Biochemist: The target is a bacterial class I SAM-dependent methyltransferase: MDAALPLELPLDINSVKGFLADSEGAALYRLAAEASDRGPCLEIGSYCGKSTVYLGSACKLMNNTLFAVDHHRGSEEHQPGEEYHDRELFDNRSQLMDSFHAFRTNMRAAQLEEHVVPVVAPTTVAARHWNTPLGLVFIDGGHSLEAALNDYRCWSRHIVPGGFLAIHDIFPNPEDGGQAPYDIYKLALASGQFELVEMVETLGILRRL

The starting antibody Fv, numbered sequentially along its heavy (HC) and light (LC) chains, is: VH: QVQLQESGPGLVKPSETLSLTCTVSGFSLSYYTMHWVRQAPGKGLEWLGVIYSKGITKYNTPFTSRLTISVDTSKNQFSLKLSSVTAADTAVYYCARSTLLILDHWGQGTLVTVSS VL: EIVLTQSPDFQSVTPKEKVTITCRASQSVLNSVHWYQQKPDQSPKLLIKHASTLESGIPSRFSGSGSGTDFTLTINSLEAEDAATYYCQQSLPQLLTFGQGTKLEIK

Predicted starting complex, target first:
Amino acid sequence: MDAALPLELPLDINSVKGFLADSEGAALYRLAAEASDRGPCLEIGSYCGKSTVYLGSACKLMNNTLFAVDHHRGSEEHQPGEEYHDRELFDNRSQLMDSFHAFRTNMRAAQLEEHVVPVVAPTTVAARHWNTPLGLVFIDGGHSLEAALNDYRCWSRHIVPGGFLAIHDIFPNPEDGGQAPYDIYKLALASGQFELVEMVETLGILRRL
Amino acid sequence: QVQLQESGPGLVKPSETLSLTCTVSGFSLSYYTMHWVRQAPGKGLEWLGVIYSKGITKYNTPFTSRLTISVDTSKNQFSLKLSSVTAADTAVYYCARSTLLILDHWGQGTLVTVSS
Amino acid sequence: EIVLTQSPDFQSVTPKEKVTITCRASQSVLNSVHWYQQKPDQSPKLLIKHASTLESGIPSRFSGSGSGTDFTLTINSLEAEDAATYYCQQSLPQLLTFGQGTKLEIK
């Protein structure tokens, strides 16, 4: 198998709905590849699978597993009438947002179904009986402080020593964006259990001590 | 203090196996990936391969048939074996530590000469 | 395989000058280029990571820029101790490659 996939993803990444800079995606790919030596990878906030393509492709290369946790009903800002509502993702039969069909379509197109395990549930439900040690946790879920704290508290404790925590949408200046990801980033550093490895655009990468 | 130290024979005969060990201190091999890089006299740097703490390896393409990298985390050591050497394998061999494939600490290097 | 081509191969330089070294990748490597300095008879030392982030302990006269395929290392106000060979390295995943090196000598 040709191991030179860093420049060509298995599909056109711009066709996948979501907000992720190319440099952030490449950093997630590198991070998941290194983390695969330490355990399975997990993300919260898969949405339509943009970050999942980067993380999952790295896991495929390393013969690892990515757990993709998302309830797939959209966050607060995706609901009907909100700023980020997407009509193509609204399911008229249930009257609820549903990103899972797009996610599955993209996982099939990317040929990642053998390495990506969707966990379709809210974070607190998915984590309730979780016992698998993790090499990487990527937090990209809801933007309320409560949602961000739930993601951090539910999953950070499962990261093995030497493993990684990645947090997306860190904006130290409140004029640039919401503060919930920045707050859990600061909480992780203040805990004494994480050290900063790198910042890439809005992506904070921490190592578990 | 992060330290890496290469050791092994400085002279190896053609067709034999070059064998080197890197001993580390000041960090845990369980938290980092480790590399071998070499430099022929007067030439540039040539990456040989990487080993992850649990033994997964990736080798530079020209070396896949001759190179073995291994790790013993309990001894804080990792090693290189390069089989069937020729004069072209004469070089300074470095071990190095990385996170995210960025080589942030290097050993002092050890010269290996391949000569009859 | 991603090939990194540095320019120039060699440059004779005068102290206090601004020096620029380039690295061109055969394919986009985004910002995943890192720079190393190797002084005579020494092992390489990391200078810059991710195109532009200065490693701790490296003097501020060193800087990096670029993304995609074209990258630059700049030394503002060169000092005599900067006489060395400089290498770029890409880390876009799994396989590392180095540029061929740029040697700086003091006139």
């Amino acid at each position: 198998m040709d191991a030179a996939l860093p420049l060509e993803l298995p599909l056109d990444i711009n066709s996948v709905k979501g907000f992720l800079a190319d440099s952030e995606g490449a950093a997630l790919y590198r991070l998941a590849a290194e983390a695969s030596d330490r355990g399975p990878c997990l993300e919260i906030g898969s949405y339509c699978g943009k970050s999942t393509v980067y993380l999952g492709s790295a896991c495929k290369l390393m013969n690892n597993t990515l757990f993709a946790v998302d309830h797939h009903r959209g966050s607060e800002e995706h609901q009907p009438g909100e700023e980020y509502h997407d009509r193509e993702l609204f399911d008229n039969r249930s009257q609820l947002m549903d990103s899972f069909h797009a996610f599955r379509t993209n996982m099939r197109a990317a040929q990642l179904e053998e390495h990506v395990v969707p966990v379709v549930a809210p974070t607190t439900v998915a984590a309730r009986h979780w016992n698998t040690p993790l090499g990487l946790v990527f937090i990209d879920g809801g933007h309320s402080l409560e949602a961000a704290l739930n993601d951090y508290r539910c999953w950070s404790r499962h990261i093995v020593p030497g493993g990684f925590l990645a947090i997306h949408d860190i904006f130290p200046n409140p004029e640039d964006g919401g503060q919930a990801p920045y707050d859990i980033y600061k909480l992780a550093l203040a805990s004494g259990q994480f050290e900063l490895v790198e910042m890439v655009e809005t992506l904070g990468i921490l190592r578990r001590l | 203090q992060v330290q890496l130290q290469e050791s092994g024979p400085g002279l190896v005969k053609p067709s034999e196996t070059l064998s080197l060990t890197c001993t580390v201190s000041g960090f845990s091999l369980s938290y980092y990936t480790m590399h071998w890089v070499r430099q022929a006299p007067g030439k540039g740097l040539e990456w040989l391969g990487v080993i992850y703490s649990k033994g997964i390896t990736k080798y530079n393409t020209p070396f896949t048939s001759r190179l073995t990298i291994s790790v013993d985390t309990s001894k804080n050591q990792f090693s290189l074996k390069l089989s069937s050497v020729t004069a072209a394998d004469t070089a300074v061999y470095y071990c190095a530590r990385s996170t995210l494939l960025i080589l942030d600490h290097w050993g002092q290097g050890t010269l290996v000469t391949v000569s009859s | 395989e991603i090939v990194l081509t540095q320019s120039p191969d060699f440059q004779s330089v005068t102290p206090k000058e601004k020096v620029t070294i380039t690295c061109r990748a055969s394919q986009s490597v985004l910002n995943s280029v890192h720079w190393y300095q190797q002084k005579p008879d020494q092992s390489p030392k990391l200078l810059i990571k991710h195109a532009s982030t200065l490693e701790s302990g490296i003097p501020s006269r060193f800087s990096g820029s670029g993304s995609g395929t074209d990258f630059t290392l700049t030394i503002n106000s060169l000092e005599a101790e900067d006489a060395a060979t400089y290498y770029c390295q890409q880390s876009l995943p799994q396989l590392l490659t180095f540029g061929q090196g740029t040697k700086l000598e003091i006139k």

Structural biologist: All the structures and outcomes here come from prediction, not measurement.

Biochemist: Is LC S32Q with LC S91E an improvement or a regression?

Structural biologist: A predicted regression. LC S32 in CDR-L1 hydrogen-bonds to target R30, which LC S91 in CDR-L3 brushes. The variant has no reliable pose, so crowding by the longer side chains is only a guess.

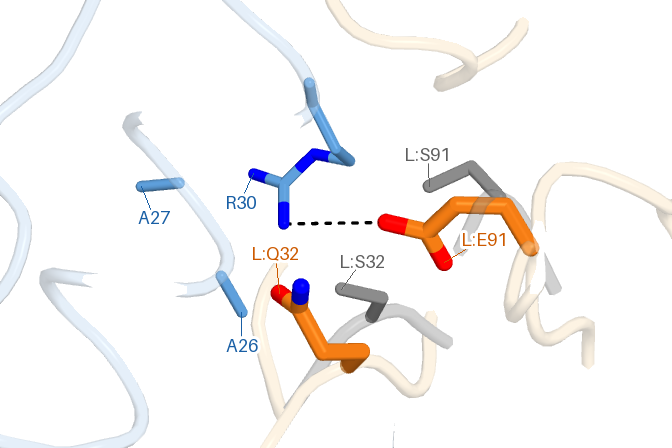
LC S32Q and S91E near target A26, A27 and R30, with old side chains gray, new ones orange and target residues blue. Only one of the repeated predictions is pictured each time, with dashes for its possible hydrogen bonds; the discussion ignores those that don't recur across predictions.

Biochemist: Do HC S30T and T99Y with LC N31R and T53I raise, lower or preserve binding?

Structural biologist: They lower predicted binding sharply, leaving no dependable pose. HC T99 in CDR-H3 rests against target F164 and hydrogen-bonds to R207, while the other three make little or no contact. Tyrosine may not fit, but this trial doesn't isolate it.

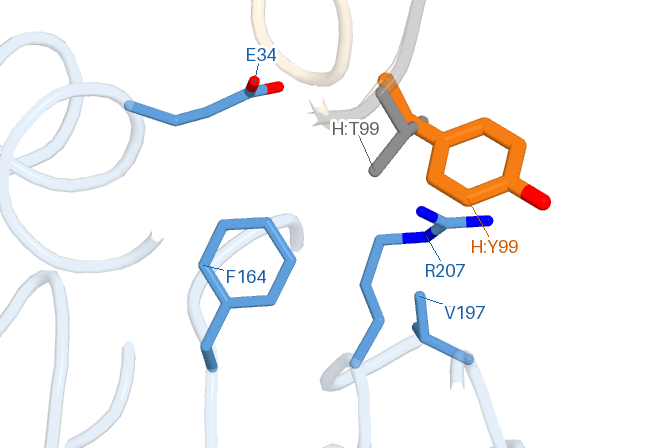
HC T99Y with target E34, F164, V197 and R207.

Biochemist: Would you expect HC Y31I and K58T with LC S28R and S91T to help?

Structural biologist: No, they should hinder engagement. In CDR-H1, HC I31 keeps tyrosine's packing against target P161 and G162, but its backbone hydrogen bond moves from target R38 to R207. The other sites have marginal contacts at most, and the loss has no obvious explanation.

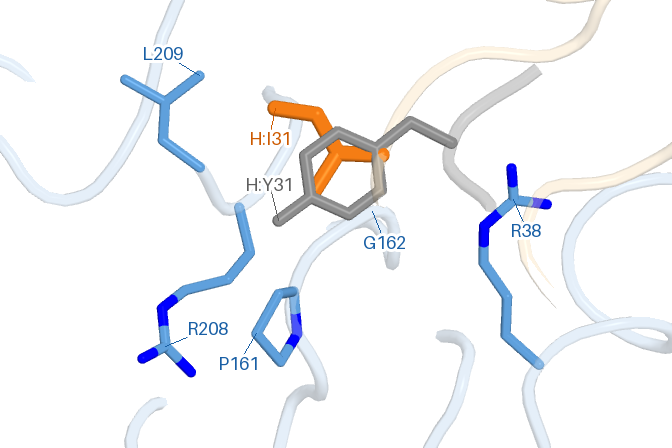
HC Y31I with target R38, P161 and G162.

Biochemist: Suppose we introduce HC S53D with LC L30M, S32D and L92S. What happens?

Structural biologist: Predicted binding falls steeply, and the variant can't be placed reliably. Originally, HC S53 in CDR-H2 hydrogen-bonds to target D37, which an aspartate might repel. The mutations also endanger LC S32's bond to target R30 and LC L92's packing against target P6 and L7.

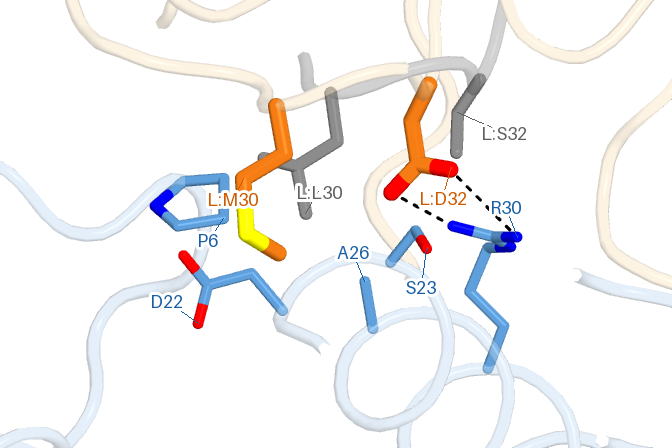
LC L30M and S32D with target D22, A26 and R30.

Biochemist: Are HC Y31G and Y52H with LC V29E and L30N a step forward or back?

Structural biologist: A long step back in the predictions, with no trustworthy pose. HC Y31 lies against target P161 and G162, and HC Y52 against target D37. Losing that packing may matter, though the two CDR-L1 mutations could also disturb their loop.

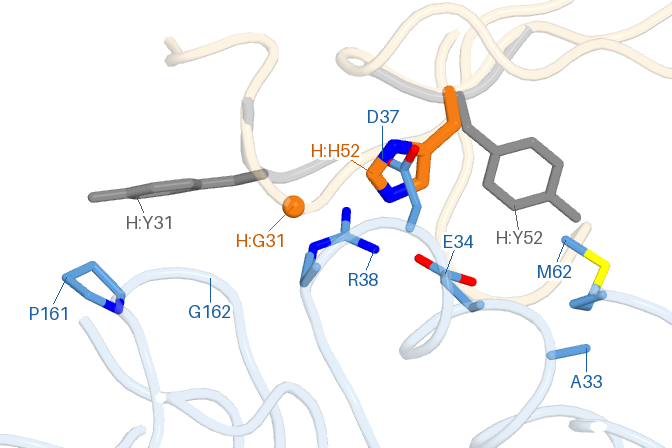
HC Y31G and Y52H, overlaid on the earlier pose, with target D37, P161 and G162.

Biochemist: Does HC Y31R with LC S32R strengthen or weaken binding?

Structural biologist: It weakens predicted binding greatly. The original residues hydrogen-bond to target R38 and R30, respectively, so both mutations could bring positive charges together. Without a convincing pose, that remains an inference.

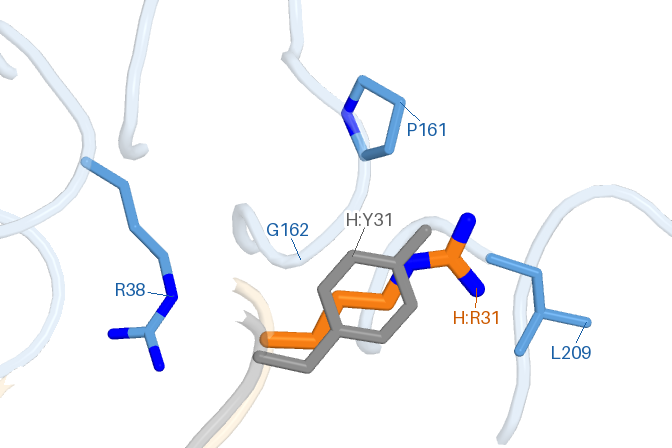
HC Y31R with target R38, P161 and G162.

Biochemist: Should HC S53A with K54G help engagement?

Structural biologist: Yes, it should help greatly, and this becomes the working design. HC A53 gives up serine's hydrogen bonds to target D37, but HC G54 keeps a backbone bond to it, HC G55 adds one, and HC I56 packs against it. Glycine's flexibility may let CDR-H2 settle around the aspartate, though neither mutation is tested alone. The gain comes despite HC T99 losing target F164 and R207.

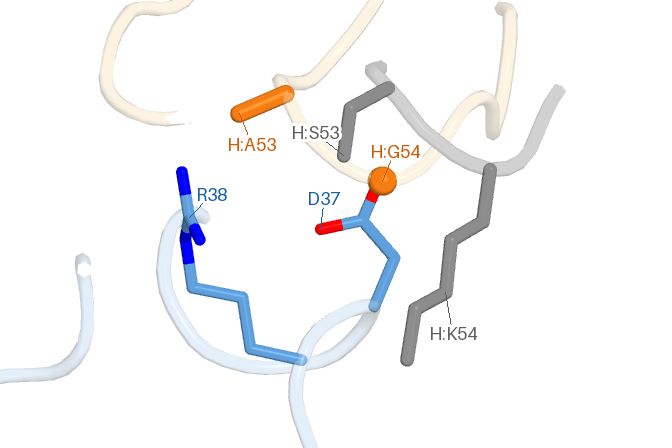
HC S53A and K54G with target D37 and R38.

Biochemist: What happens if we add HC L101F?

Structural biologist: Predicted binding increases, so it joins the working design. This CDR-H3 leucine only grazes target R30 and E34. Phenylalanine packs against both, and HC L100 gains packing against target R30. The ring probably fills space along those charged side chains' carbon stems.

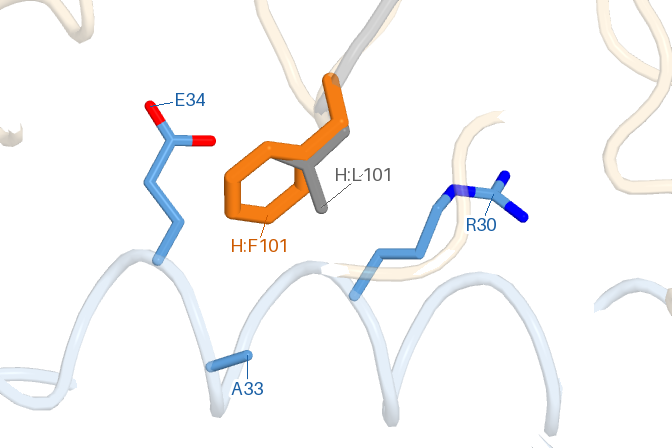
HC L101F with target R30, A33 and E34.

Biochemist: Is HC Y31M with K58F better or worse than the working design?

Structural biologist: Much worse, by prediction. HC F58 gains contact with target A3, A4, L61 and M62, but HC M31 loses target R38, P161 and L209. The pose shifts, breaking hydrogen bonds from HC T33 to target E34 and HC G55 to target D37. The added hydrophobic contact apparently can't compensate.

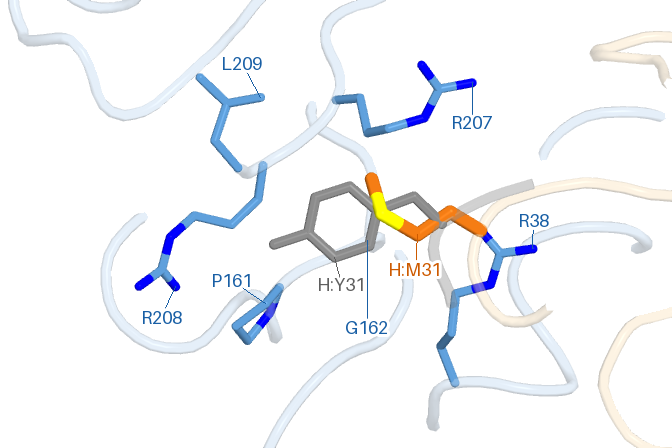
HC Y31M with target R38, P161, G162, R207 and L209.

Biochemist: Do HC Y32H and I56H raise, lower or preserve binding?

Structural biologist: They lower modelled binding substantially. In a shifted pose, HC H32 lacks tyrosine's packing against target R207, and HC H56 leaves target D37 and merely skims E195. Histidine may replace these packing surfaces poorly, at either site or both.

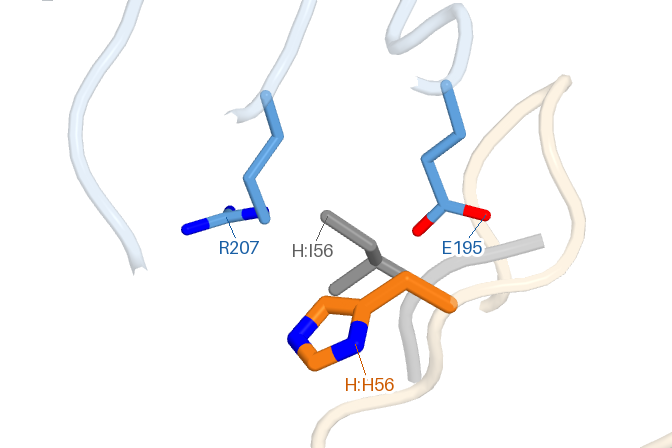
HC I56H with target E195 and R207, the old binder overlaid on the new pose.

Biochemist: Would HC Y52M with LC L30I, L92I and Q94P help?

Structural biologist: Yes, they should, and all four enter the working design. LC I30 packs against target L7, D22 and A26, where leucine made only glancing contacts, and LC I92 adds target P6 to L7. HC M52 keeps target D37 and M62 but loses E34, while LC P94 keeps target L61 but loses M62. Closer light-chain packing may explain the gain, but no single mutation can be credited.

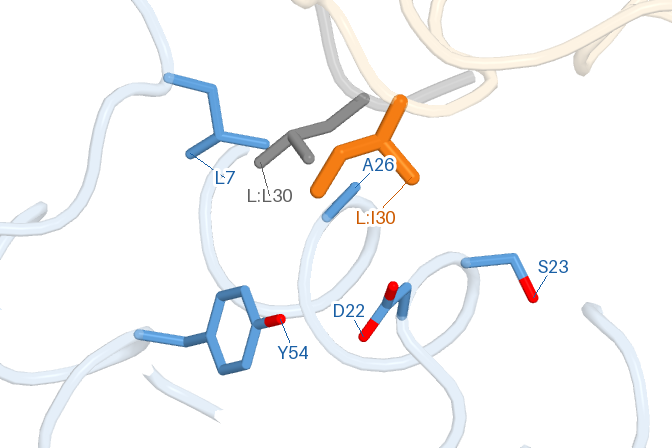
LC L30I with target L7, D22 and A26.

Biochemist: And if we introduce HC F101Y?

Structural biologist: Predicted binding decreases. The ring loses its packing against target R30 and only brushes E34. HC L100's backbone bond to target R30 and LC K49's salt bridge to target E198 also disappear. The site seems to accommodate the added hydroxyl poorly.

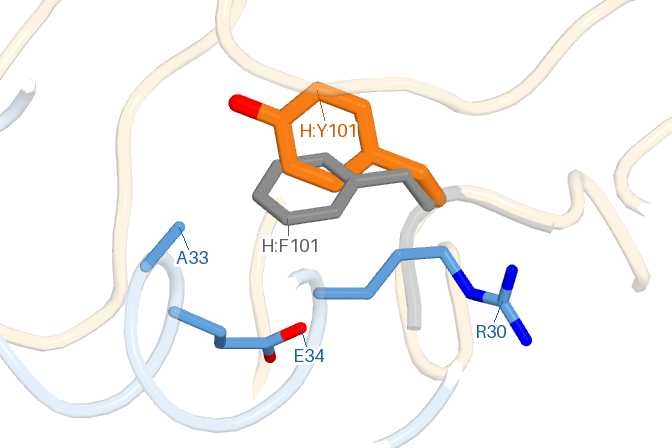
HC F101Y with target R30, A33 and E34.

Biochemist: Is HC A53E with LC P93V an improvement or a regression?

Structural biologist: A large predicted regression, without a credible pose. Glutamate, like the earlier aspartate, would put negative charge near target D37. LC P93 nestles against target Y29, R30 and A33, and valine could reshape CDR-L3. Either might be responsible.

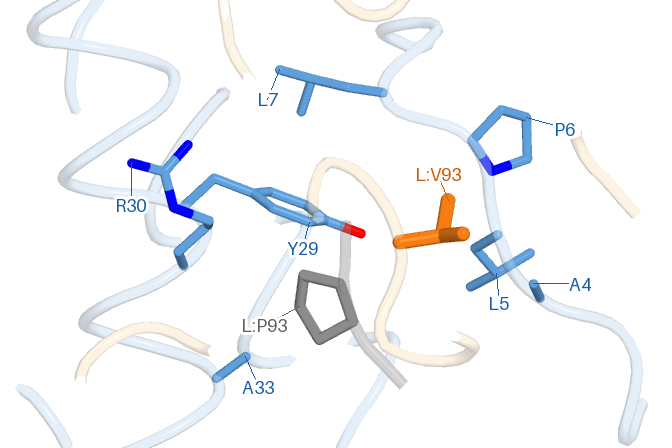
LC P93V, overlaid on the earlier pose, with target Y29, R30 and A33.

Biochemist: Does LC S91Y with P93N raise or lower binding?

Structural biologist: It lowers predicted binding. LC Y91 trades serine's hydrogen bond to target R30 for packing, and LC N93 leaves proline's site for target L61. Target R30 also loses LC S32's hydrogen bond and HC F101's packing, suggesting that the network around this arginine matters.

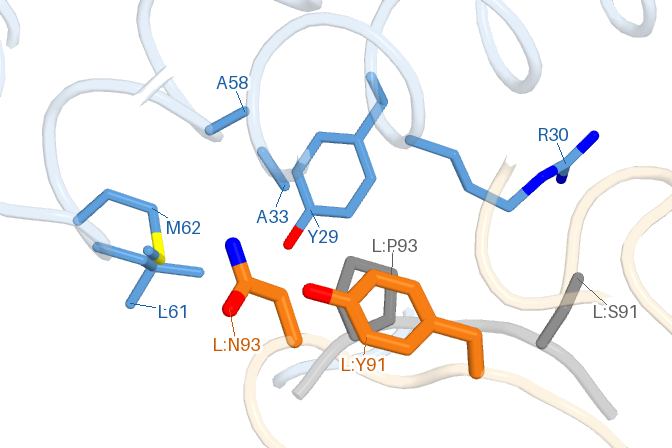
LC S91Y and P93N with target Y29, R30, A33 and L61.

Biochemist: Would you expect HC L100A to help?

Structural biologist: No, it should hinder engagement. Alanine keeps the backbone hydrogen bonds to target R30 and E34 but loses leucine's packing against R30 and L31. The hydrophobic side chain itself appears to contribute.

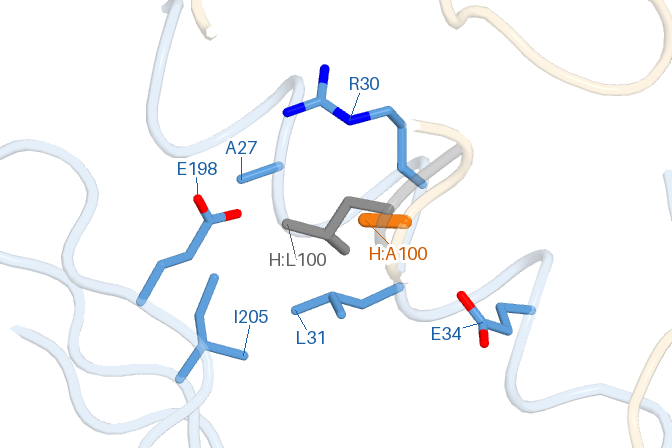
HC L100A with target R30, L31 and E34.

Biochemist: Which design comes out best overall?

Structural biologist: The one carrying HC Y52M, S53A, K54G and L101F with LC L30I, L92I and Q94P. It has a confidently modelled interface and is predicted to bind far better than the start: VH: QVQLQESGPGLVKPSETLSLTCTVSGFSLSYYTMHWVRQAPGKGLEWLGVIMAGGITKYNTPFTSRLTISVDTSKNQFSLKLSSVTAADTAVYYCARSTLFILDHWGQGTLVTVSS VL: EIVLTQSPDFQSVTPKEKVTITCRASQSVINSVHWYQQKPDQSPKLLIKHASTLESGIPSRFSGSGSGTDFTLTINSLEAEDAATYYCQQSIPPLLTFGQGTKLEIK

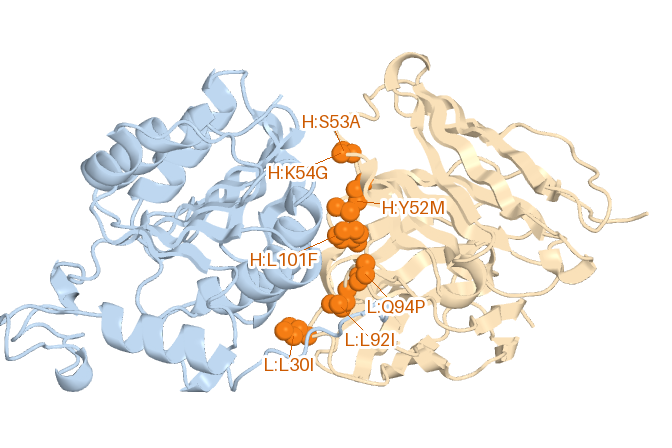
The final complex, with the target pale blue, the binder pale orange and side chains that differ from the start as orange spheres.

Biochemist: So what does this target want from a binder?

Structural biologist: The predictions favor a close fit around the target helix bearing R30 and E34. Single mutations support leucine at HC 100 and phenylalanine at HC 101. Evidence elsewhere comes from combinations, which favor small hydrogen-bonding serines at LC 32 and 91, proline at LC 93, and a compact HC A53 and G54 that present the loop's backbone to target D37. Around that core, they favor tyrosines at HC 31 and 32 near target R207, and hydrophobic side chains at HC 56 and LC 30 and 92.

They argue against acids at HC 53, longer side chains at LC 32 or 91, a hydroxyl on the HC 101 ring, trimming HC 100, and extra packing that costs established hydrogen bonds.